The starting design was a nanobody (VHH) modelled against the helical face of the UPF0122 protein from Fusobacterium animalis, which it met with all three CDR loops.

Target sequence: MILDKFVEIANLFEIYSSLLSEKQKEYLEDHFENDLSLSEIAKNNNVSRQAIYDNIKRGIALLYDYEDKLKFYQIKKT

Starting nanobody: QVQLVESGGRLVQTGGSLRLSCAASGDTDMLFHMGWFRQAPGKEREFVAAIFVVLGTTYYADSVAGRFTISRDNAKNTVALQMNSLKPEDTAIYYCAASDELRSPGRFNYWGQGTQVTVSS

Co-folded model of the target and the binder:
């Protein structure tokens, strides 16, 4: 379900976060670890919500690209 | 803000097919999920289908899996629900919904007005 996708992305973030840009890592950490909405992250960083969304979207895509190439999450599940 | 407008609900026979459509407008570039819920009289609203827009992944409730197909036209910000092999228990008001959050379907924050689907025996 959709909840499983959220958990999957959080696990990929835990594995690959050091490979993301500083902003991507920071925003995804705020979202996953601090349970902040995109609006709250935007307010805290004095940027538009669209900017936060764009960074998170790119970060998620990168996490999946790294997993496609490296497969560390799939091995860890075994 | 996001505005959602459903269309396509009507009366159909058991075993029939129907296509629902939902047009989204406003801040649609900030959505993580778009989908469909339904509510039968006297029942709680229940999840039907959704798309995770970042990856295009689709999800279905067990009760509709294999019979319903959700699709999205990224260029037009529309989502459709193709409903096949309809049963009387599919009778409900169908709501288009969207979420600007990554979390579970219970976090959908934008809702349409609903469209009535009635499946007769």
């Amino acid at each position: 379900m959709i909840l499983d996708k959220f958990v999957e992305i959080a696990n990929l973030f835990e594995i690959y976060s050091s490979l993301l840009s500083e902003k991507q890592k920071e925003y995804l950490e705020d979202h996953f670890e601090n349970d902040l909405s995109l609006s709250e992250i935007a307010k805290n960083n004095n940027v538009s919500r669209q900017a936060i969304y764009d960074n998170i979207k790119r970060g998620i895509a990168l996490l999946y690209d790294y997993e496609d190439k490296l497969k560390f999450y799939q091995i860890k599940k075994t | 803000q996001v505005q959602l407008v459903e269309s396509g609900g009507r009366l159909v026979q058991t075993g029939g097919s129907l296509r629902l459509s939902c047009a989204a407008s406003g801040d649609t570039d900030m959505l993580f999920h778009m989908g469909w819920f339904r509510q039968a009289p006297g029942k709680e609203r229940e999840f039907v289908a959704a798309i995770f827009v970042v990856l295009g992944t689709t999800y279905y409730a067990d009760s509709v899996a294999g019979r319903f197909t959700i699709s999205r036209d990224n260029a037009k910000n529309t989502v459709a629900l193709q409903m096949n092999s309809l049963k009387p228990e599919d009778t409900a008001i169908y709501y288009c919904a969207a979420s600007d959050e990554l979390r579970s379907p219970g976090r959908f924050n934008y809702w349409g007005q609903g469209t009535q689907v009635t499946v007769s025996s």

No binding was measured, so every structure and outcome here is a prediction. Residues are numbered sequentially along each chain, not by an antibody scheme.

The binder's CDR1 lay around target Tyr53, while CDR2 covered target Lys5, Ile9, Lys57, Ile60 and Tyr64. In CDR3, Leu102 sat among hydrophobic target side chains, and Asp100 and Arg103 formed salt bridges with target Arg49 and Asp35, respectively. Binder Phe47, Ala50, Tyr59 and Phe108 gathered around target Ile2.

The first mutant had aspartate in place of Ser99, which had no stable target contact, and alanine in place of Pro105, which rested on target Ile2. The predicted effect on binding was strongly favorable, and this mutant became the current lead. Asp99 made no lasting contact either, and Ala105 only grazed target Ile2, Leu3 and Asp4. Elsewhere, binder Glu101 gained a backbone hydrogen bond to target His31, and binder His33 and Val54 reached target Lys5 and Ala61, though CDR3 gave up packing on target Ile2 and Phe6. The loop may have settled differently, but neither change could be credited alone.

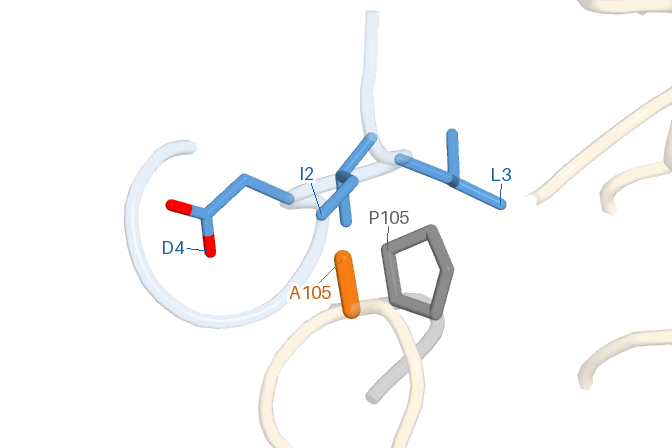
Alanine in place of Pro105 near target Ile2, Leu3 and Asp4, with the old binder laid onto the new pose; old side chains are gray, new ones orange and target residues blue. Throughout, dashed lines are the polar contacts of just the one model drawn; a bond that most other predictions lack is treated as absent in the text.

Next came serine in place of Val54, which lay against target Lys57, Ile60 and Ala61, and isoleucine in place of Leu55, which touched target Tyr64. These changes rendered the modelled binder much less sticky. Ile55 still met Tyr64, but Ser54 kept only Lys57. A small polar side chain probably covered this nonpolar patch poorly.

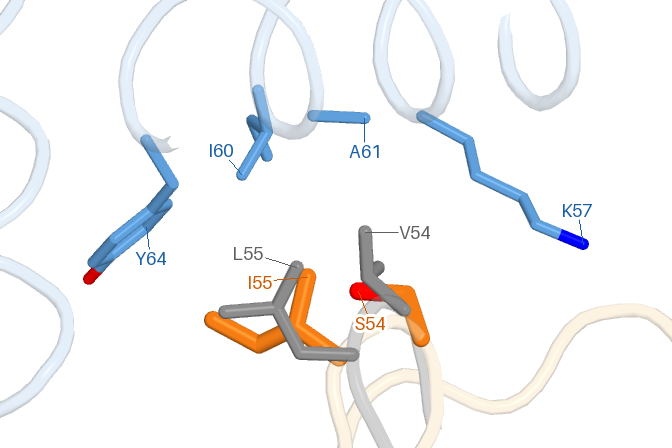
Serine in place of Val54 and isoleucine in place of Leu55, with target Lys57, Ile60, Ala61 and Tyr64.

Another mutant carried leucine in place of Glu101 and glycine in place of Phe108, which no longer touched the target steadily. Glu101 had a salt bridge to target Arg49, hydrogen bonds to target His31 and the Leu38 backbone, and contact with target Ser37. Predicted affinity worsened sharply, and no reliable pose emerged. Leucine cannot replace a carboxylate's polar bonds, and glycine may also have loosened the loop.

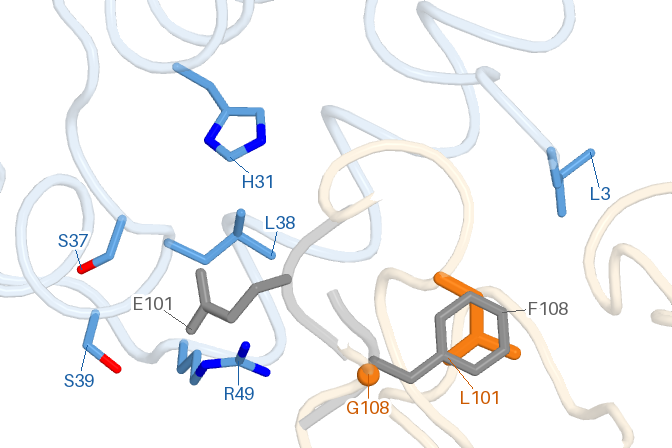
Leucine in place of Glu101 and glycine in place of Phe108, laid onto the earlier pose near target His31, Leu38 and Arg49.

Tyrosine in place of Arg103, the partner of target Asp35, was paired with proline in place of Ala105, which skimmed the target's N-terminal residues. In short, binding was likely much worse. Tyr103 lay on target Leu3 and Phe6 without the salt bridge, and Pro105 found no stable partner. The contacts that binder His33, Val54 and Glu101 had gained in the first mutant disappeared, hinting that proline favored a different loop shape.

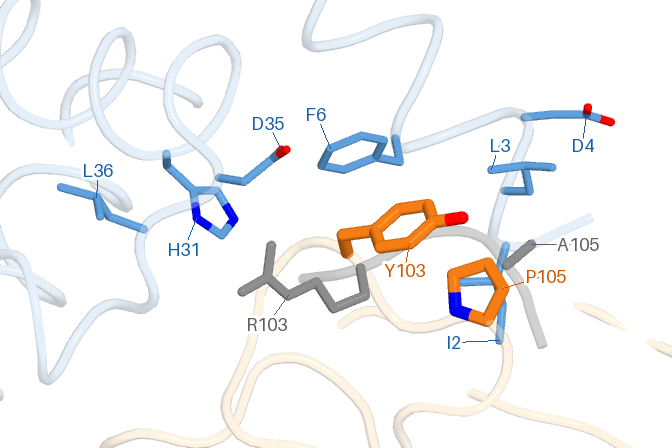
Tyrosine in place of Arg103 and proline in place of Ala105, near target Leu3, Phe6 and Asp35.

Alanine in place of Glu101, the partner of target Arg49, came with lysine in place of Leu102, which touched target Ile9 and Phe32 and made a backbone hydrogen bond to target His31. The computed effect was strongly detrimental, and the complex could not be modelled with confidence. Removing a salt bridge and pushing a charge into nonpolar surroundings were both plausible causes.

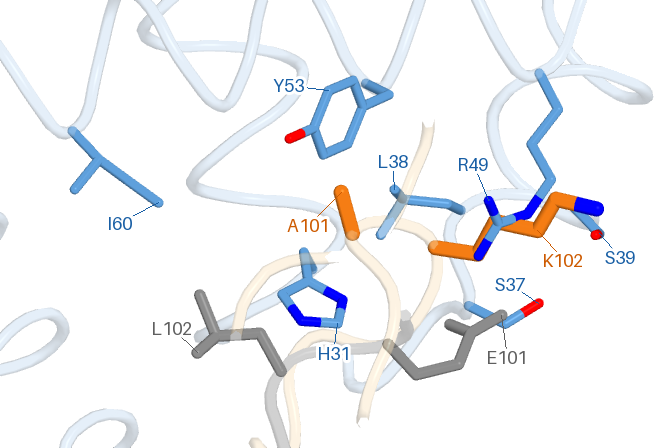
Alanine in place of Glu101 and lysine in place of Leu102, laid onto the earlier pose near target His31, Arg49 and Ile60.

The following mutant had tryptophan in place of Phe52, which covered target Lys5, Ile9 and Ile60, and methionine in place of Leu102, beside target Ile9 and Phe32. The binder was predicted to be less sticky. Both positions kept their partners, with Trp52 adding target Tyr64 and Met102 adding target Ile60, although binder His33 left target Lys5. The contacts did not readily explain the decline.

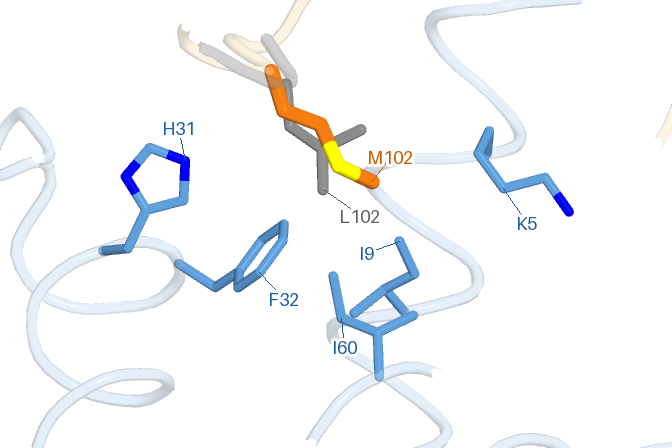
Methionine in place of Leu102, with target Ile9, His31, Phe32 and Ile60.

Leucine in place of binder Phe32, which packed against target Leu38, Tyr53 and Ile56, was combined with glutamate in place of Ser104, which brushed target Asp4 and Phe6. Expected affinity fell. Leu32 reached only Tyr53, while Glu104 rested on Phe6 with its negative charge near Asp4. Lost packing and charge repulsion may both have contributed.

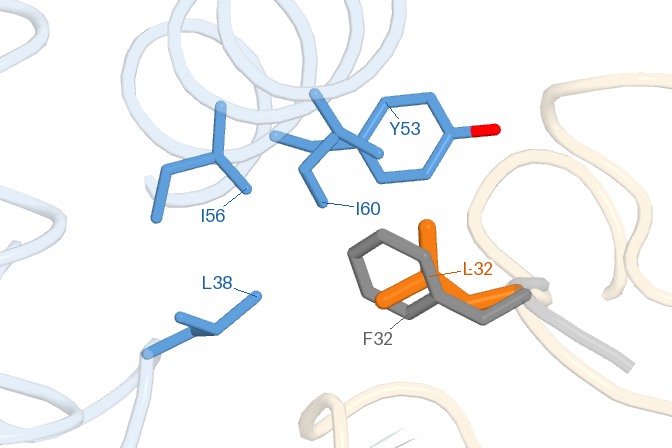
Leucine in place of binder Phe32, with target Leu38, Tyr53, Ile56 and Ile60.

Then came isoleucine in place of Met34, which had no stable target contact, and threonine in place of Asp100, which held target Arg49 through a salt bridge and a backbone hydrogen bond. The short version was likely better binding, and this mutant became the current lead. Thr100 kept the backbone bond, Ile34 stayed off the target, and binder Phe52 reached target Tyr64. The Asp100 salt bridge thus seemed dispensable, perhaps because binder Glu101 already paired with Arg49. Which change helped remained unclear.

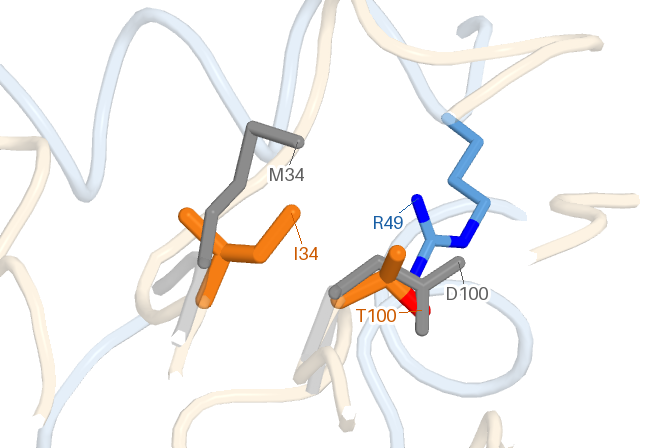
Threonine in place of Asp100 and isoleucine in place of Met34, with target Arg49.

The next mutant had methionine in place of binder Phe32, which now spanned target Leu38, Tyr53, Ile56 and Ile60, and tyrosine in place of Thr100, whose backbone bonded to target Arg49. The effect on predicted binding was very unfavorable. Met32 lost both isoleucines, and Tyr100 lost the bond and merely grazed Leu38. A flexible chain probably filled the site less well than a ring, and tyrosine may have been too bulky at position 100.

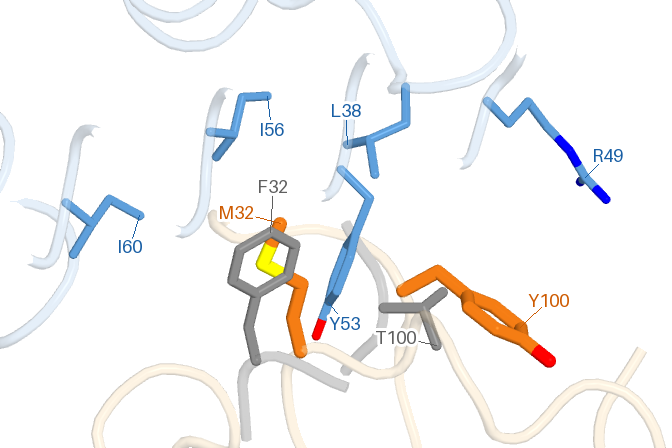
Methionine in place of binder Phe32 and tyrosine in place of Thr100, with target Leu38, Arg49, Tyr53, Ile56 and Ile60.

Leucine in place of Tyr59, which leaned on target Lys5, accompanied tyrosine in place of Arg103, which in this lead only brushed target Phe6. The pair made the modelled binder far less sticky. Leu59 shifted to target Ile2. Tyr103 packed against Phe6 and made a backbone hydrogen bond to target His31, while binder Leu102 lost its own, suggesting that the loop had slipped.

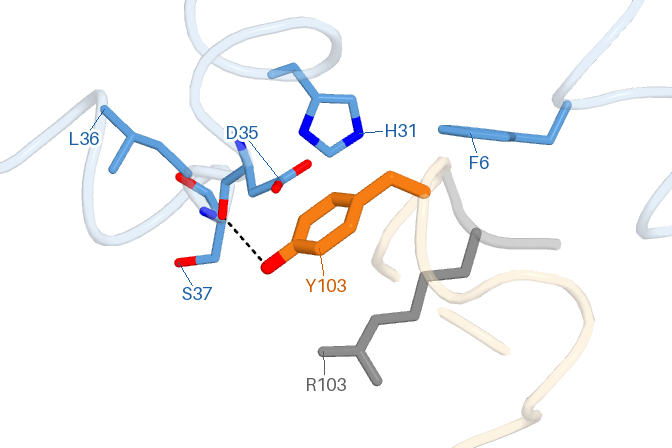
Tyrosine in place of Arg103, near target Phe6, His31 and Asp35.

Alanine in place of Glu101, which bonded to target His31, Leu38 and Arg49, was tried with proline in place of Ser104, at the edge of target Asp4 and Phe6. Computed affinity dropped steeply. Pro104 settled on Phe6, but Ala101 retained only the backbone bond to His31. The Leu38 and Arg49 interactions went with the carboxylate, which probably accounted for part of the drop.

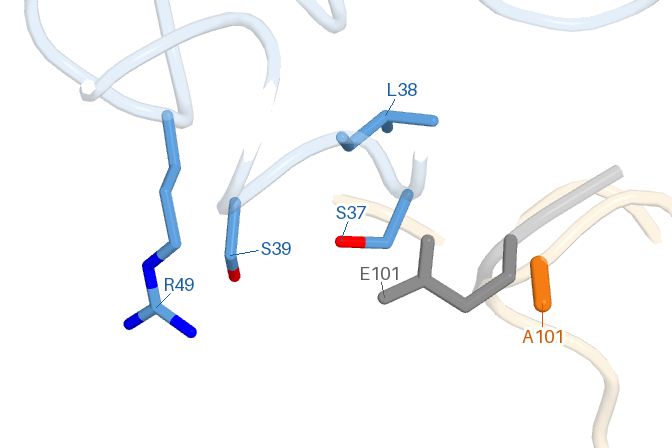
Alanine in place of Glu101, with target Ser37, Leu38, Ser39 and Arg49.

Valine in place of binder Phe32 and serine in place of Glu101 altered both the ring beside target Tyr53 and the acid paired with target Arg49. The forecast was much worse binding. The nanobody took a different pose, in which Val32 touched target Phe32 and Ser101 hydrogen-bonded to that residue's backbone. These shorter side chains apparently could not hold the original arrangement.

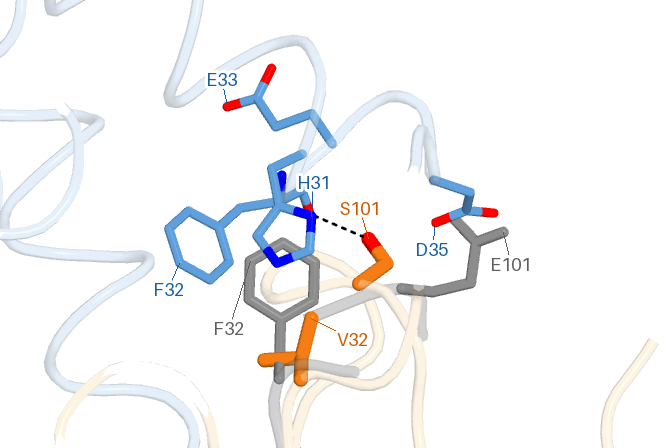
Valine in place of binder Phe32 and serine in place of Glu101, near target His31 and Phe32, with the old binder laid onto the new pose.

Another mutant had glycine in place of Met30, which lay on target Gln50 and Tyr53, and isoleucine in place of Leu102, which now nestled against target His31 and Ile60. The predicted effect was strongly detrimental. Gly30 hardly reached target Arg49 and Tyr53. Ile102 kept the backbone bond to His31 but packed instead against target Lys5, Phe6, Ile9 and Phe32. Either the lost methionine or isoleucine's different branching could have been responsible.

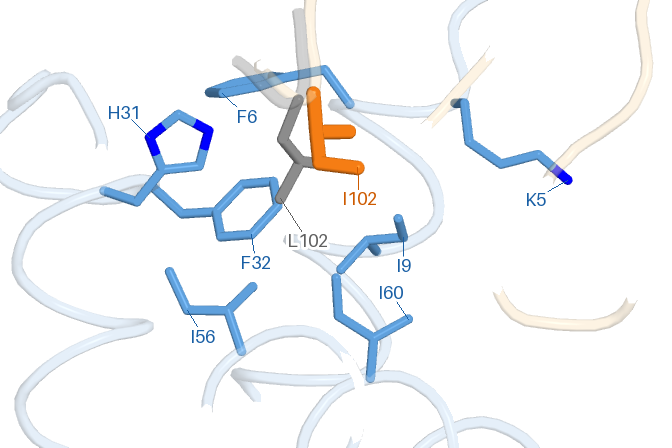
Isoleucine in place of Leu102, among target Phe6, Ile9, His31, Phe32 and Ile60.

Aspartate in place of Leu102, next to target His31 and Ile60, was joined by leucine in place of Ala105, which just reached target Asp4. The binder was expected to be far less sticky, and no dependable pose was found. As with lysine, a charge at position 102 probably suited its hydrophobic neighbors poorly, though the larger Leu105 may also have interfered.

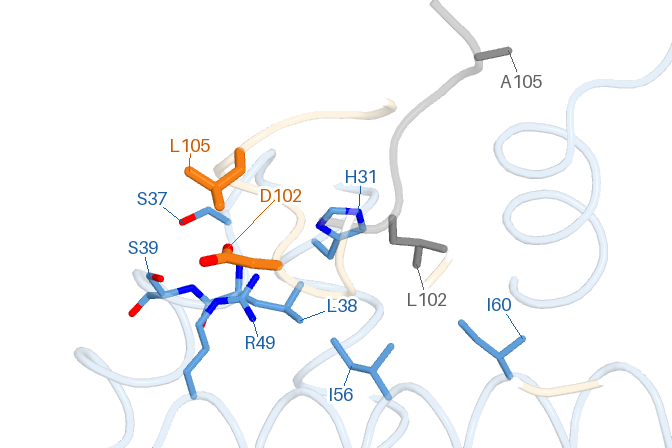
Aspartate in place of Leu102 and leucine in place of Ala105, laid onto the earlier pose near target His31, Ile56 and Ile60.

Leucine in place of Tyr59, which touched target Lys5, was then paired with leucine in place of Glu101, which bonded to target His31, Leu38 and Arg49. Predicted affinity worsened greatly, and the binder's placement was uncertain. Both mutants with Leu101 had lacked a trustworthy pose, consistent with a need for polar bonding there.

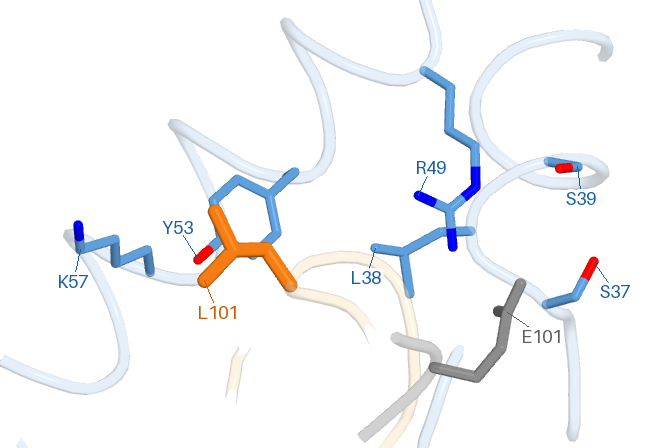
Leucine in place of Glu101, laid onto the earlier pose near target Ser37, Leu38, Ser39 and Arg49.

Glutamate in place of Thr100, backbone-bonded to target Arg49, came with tyrosine in place of Arg103, in light contact with target Phe6. In brief, binding was likely far weaker. Glu100 kept the bond and lay against Arg49 without forming a salt bridge, and Tyr103 covered target Leu3 and Phe6. Meanwhile, binder His33, Phe52 and Val54 lost target Lys5, Tyr64 and Ala61, respectively, so the local packing may have cost fit elsewhere.

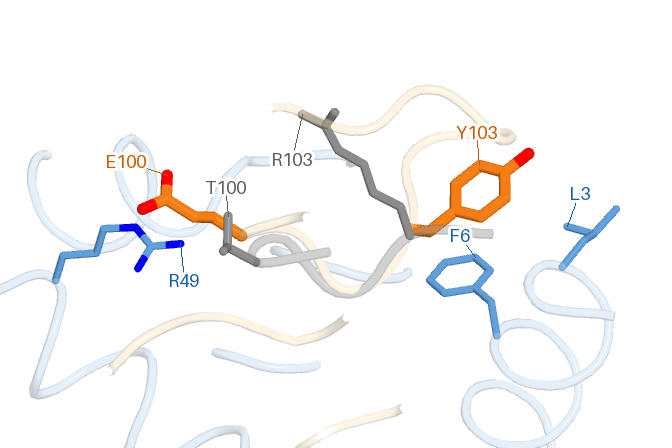
Glutamate in place of Thr100 and tyrosine in place of Arg103, with target Leu3, Phe6 and Arg49.

Phenylalanine in place of Glu101, the link to target His31, Leu38 and Arg49, was also combined with tyrosine in place of Arg103, near target Phe6. The modelled effect on binding was highly unfavorable. The new rings rested on target Ser37 and Phe6, respectively, but the hydrogen bonds and salt bridge at position 101 vanished, as did binder Thr100's bond to Arg49. Aromatic packing seemed a poor substitute for that polar network.

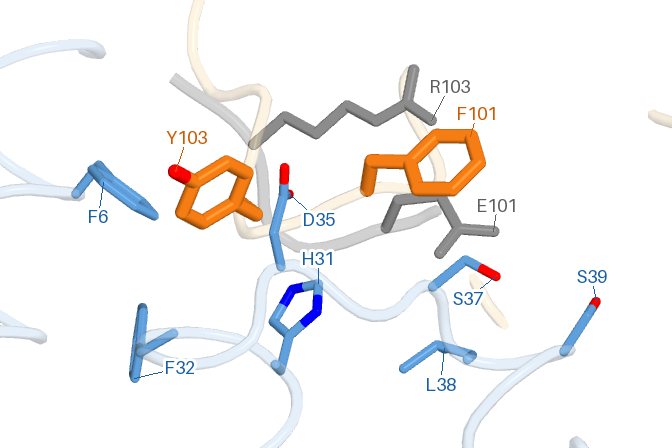
Phenylalanine in place of Glu101 and tyrosine in place of Arg103, near target Phe6, His31 and Ser37.

Lysine in place of Leu102, which packed against target His31 and Ile60, was tested with proline in place of Ser104, which skimmed target Asp4 and Phe6. These changes left the binder much less sticky in the prediction, with no credible pose. Pro104 had allowed a pose in an earlier mutant, making the charge at position 102 the likelier cause.

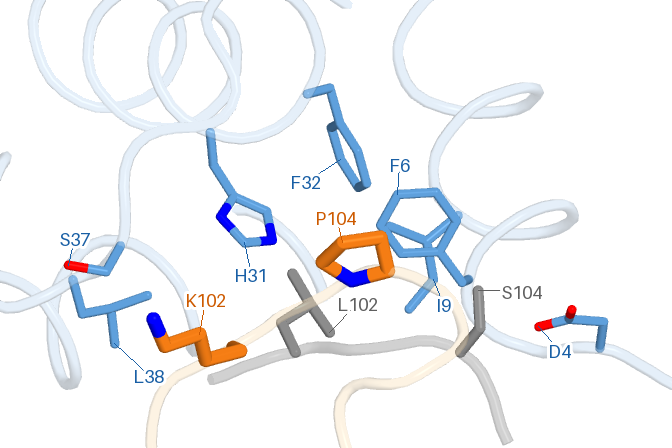
Lysine in place of Leu102 and proline in place of Ser104, laid onto the earlier pose near target Phe6, Ile9, His31 and Phe32.

The best design overall carried isoleucine in place of Met34, aspartate in place of Ser99, threonine in place of Asp100 and alanine in place of Pro105. It was predicted to bind far better than the starting design, although confidence in its interface was only moderate.

Final nanobody: QVQLVESGGRLVQTGGSLRLSCAASGDTDMLFHIGWFRQAPGKEREFVAAIFVVLGTTYYADSVAGRFTISRDNAKNTVALQMNSLKPEDTAIYYCAADTELRSAGRFNYWGQGTQVTVSS

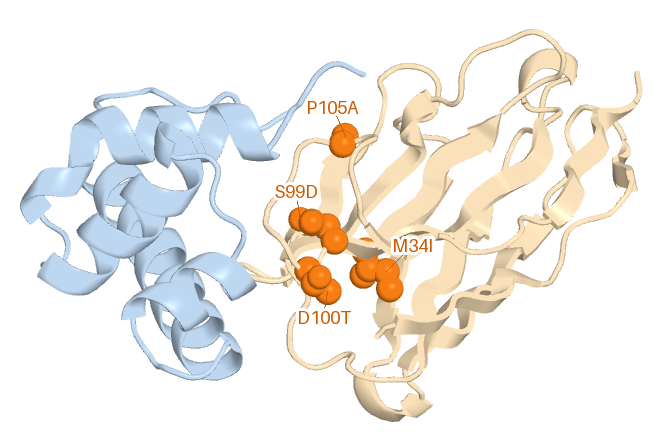
The final complex, with the target in pale blue, the binder in pale orange and side chains that differ from the start as orange spheres.

Because changes always came in pairs, preferences at single positions remained inferences. The predictions favored three binder anchors: glutamate at 101 to engage target Arg49 and the Leu38 backbone, leucine at 102 against target His31 and Ile60, and phenylalanine at 32 across target Leu38, Tyr53, Ile56 and Ile60. Around them, they favored hydrophobic cover from binder Met30, Phe52, Val54, Leu55 and Tyr59, along with compact residues at 100 and 105 and a backbone hydrogen bond from position 100 to target Arg49.

The predictions argued against a charge at binder position 102, any tested replacement of Glu101, smaller side chains at 30, 32 or 54, and an acid at 104 near target Asp4. Tyrosine at 103 appeared only in poorer mutants, despite its packing on target Phe6. What this target appeared to want was closely fitted nonpolar side chains beside an intact, glutamate-centered polar network.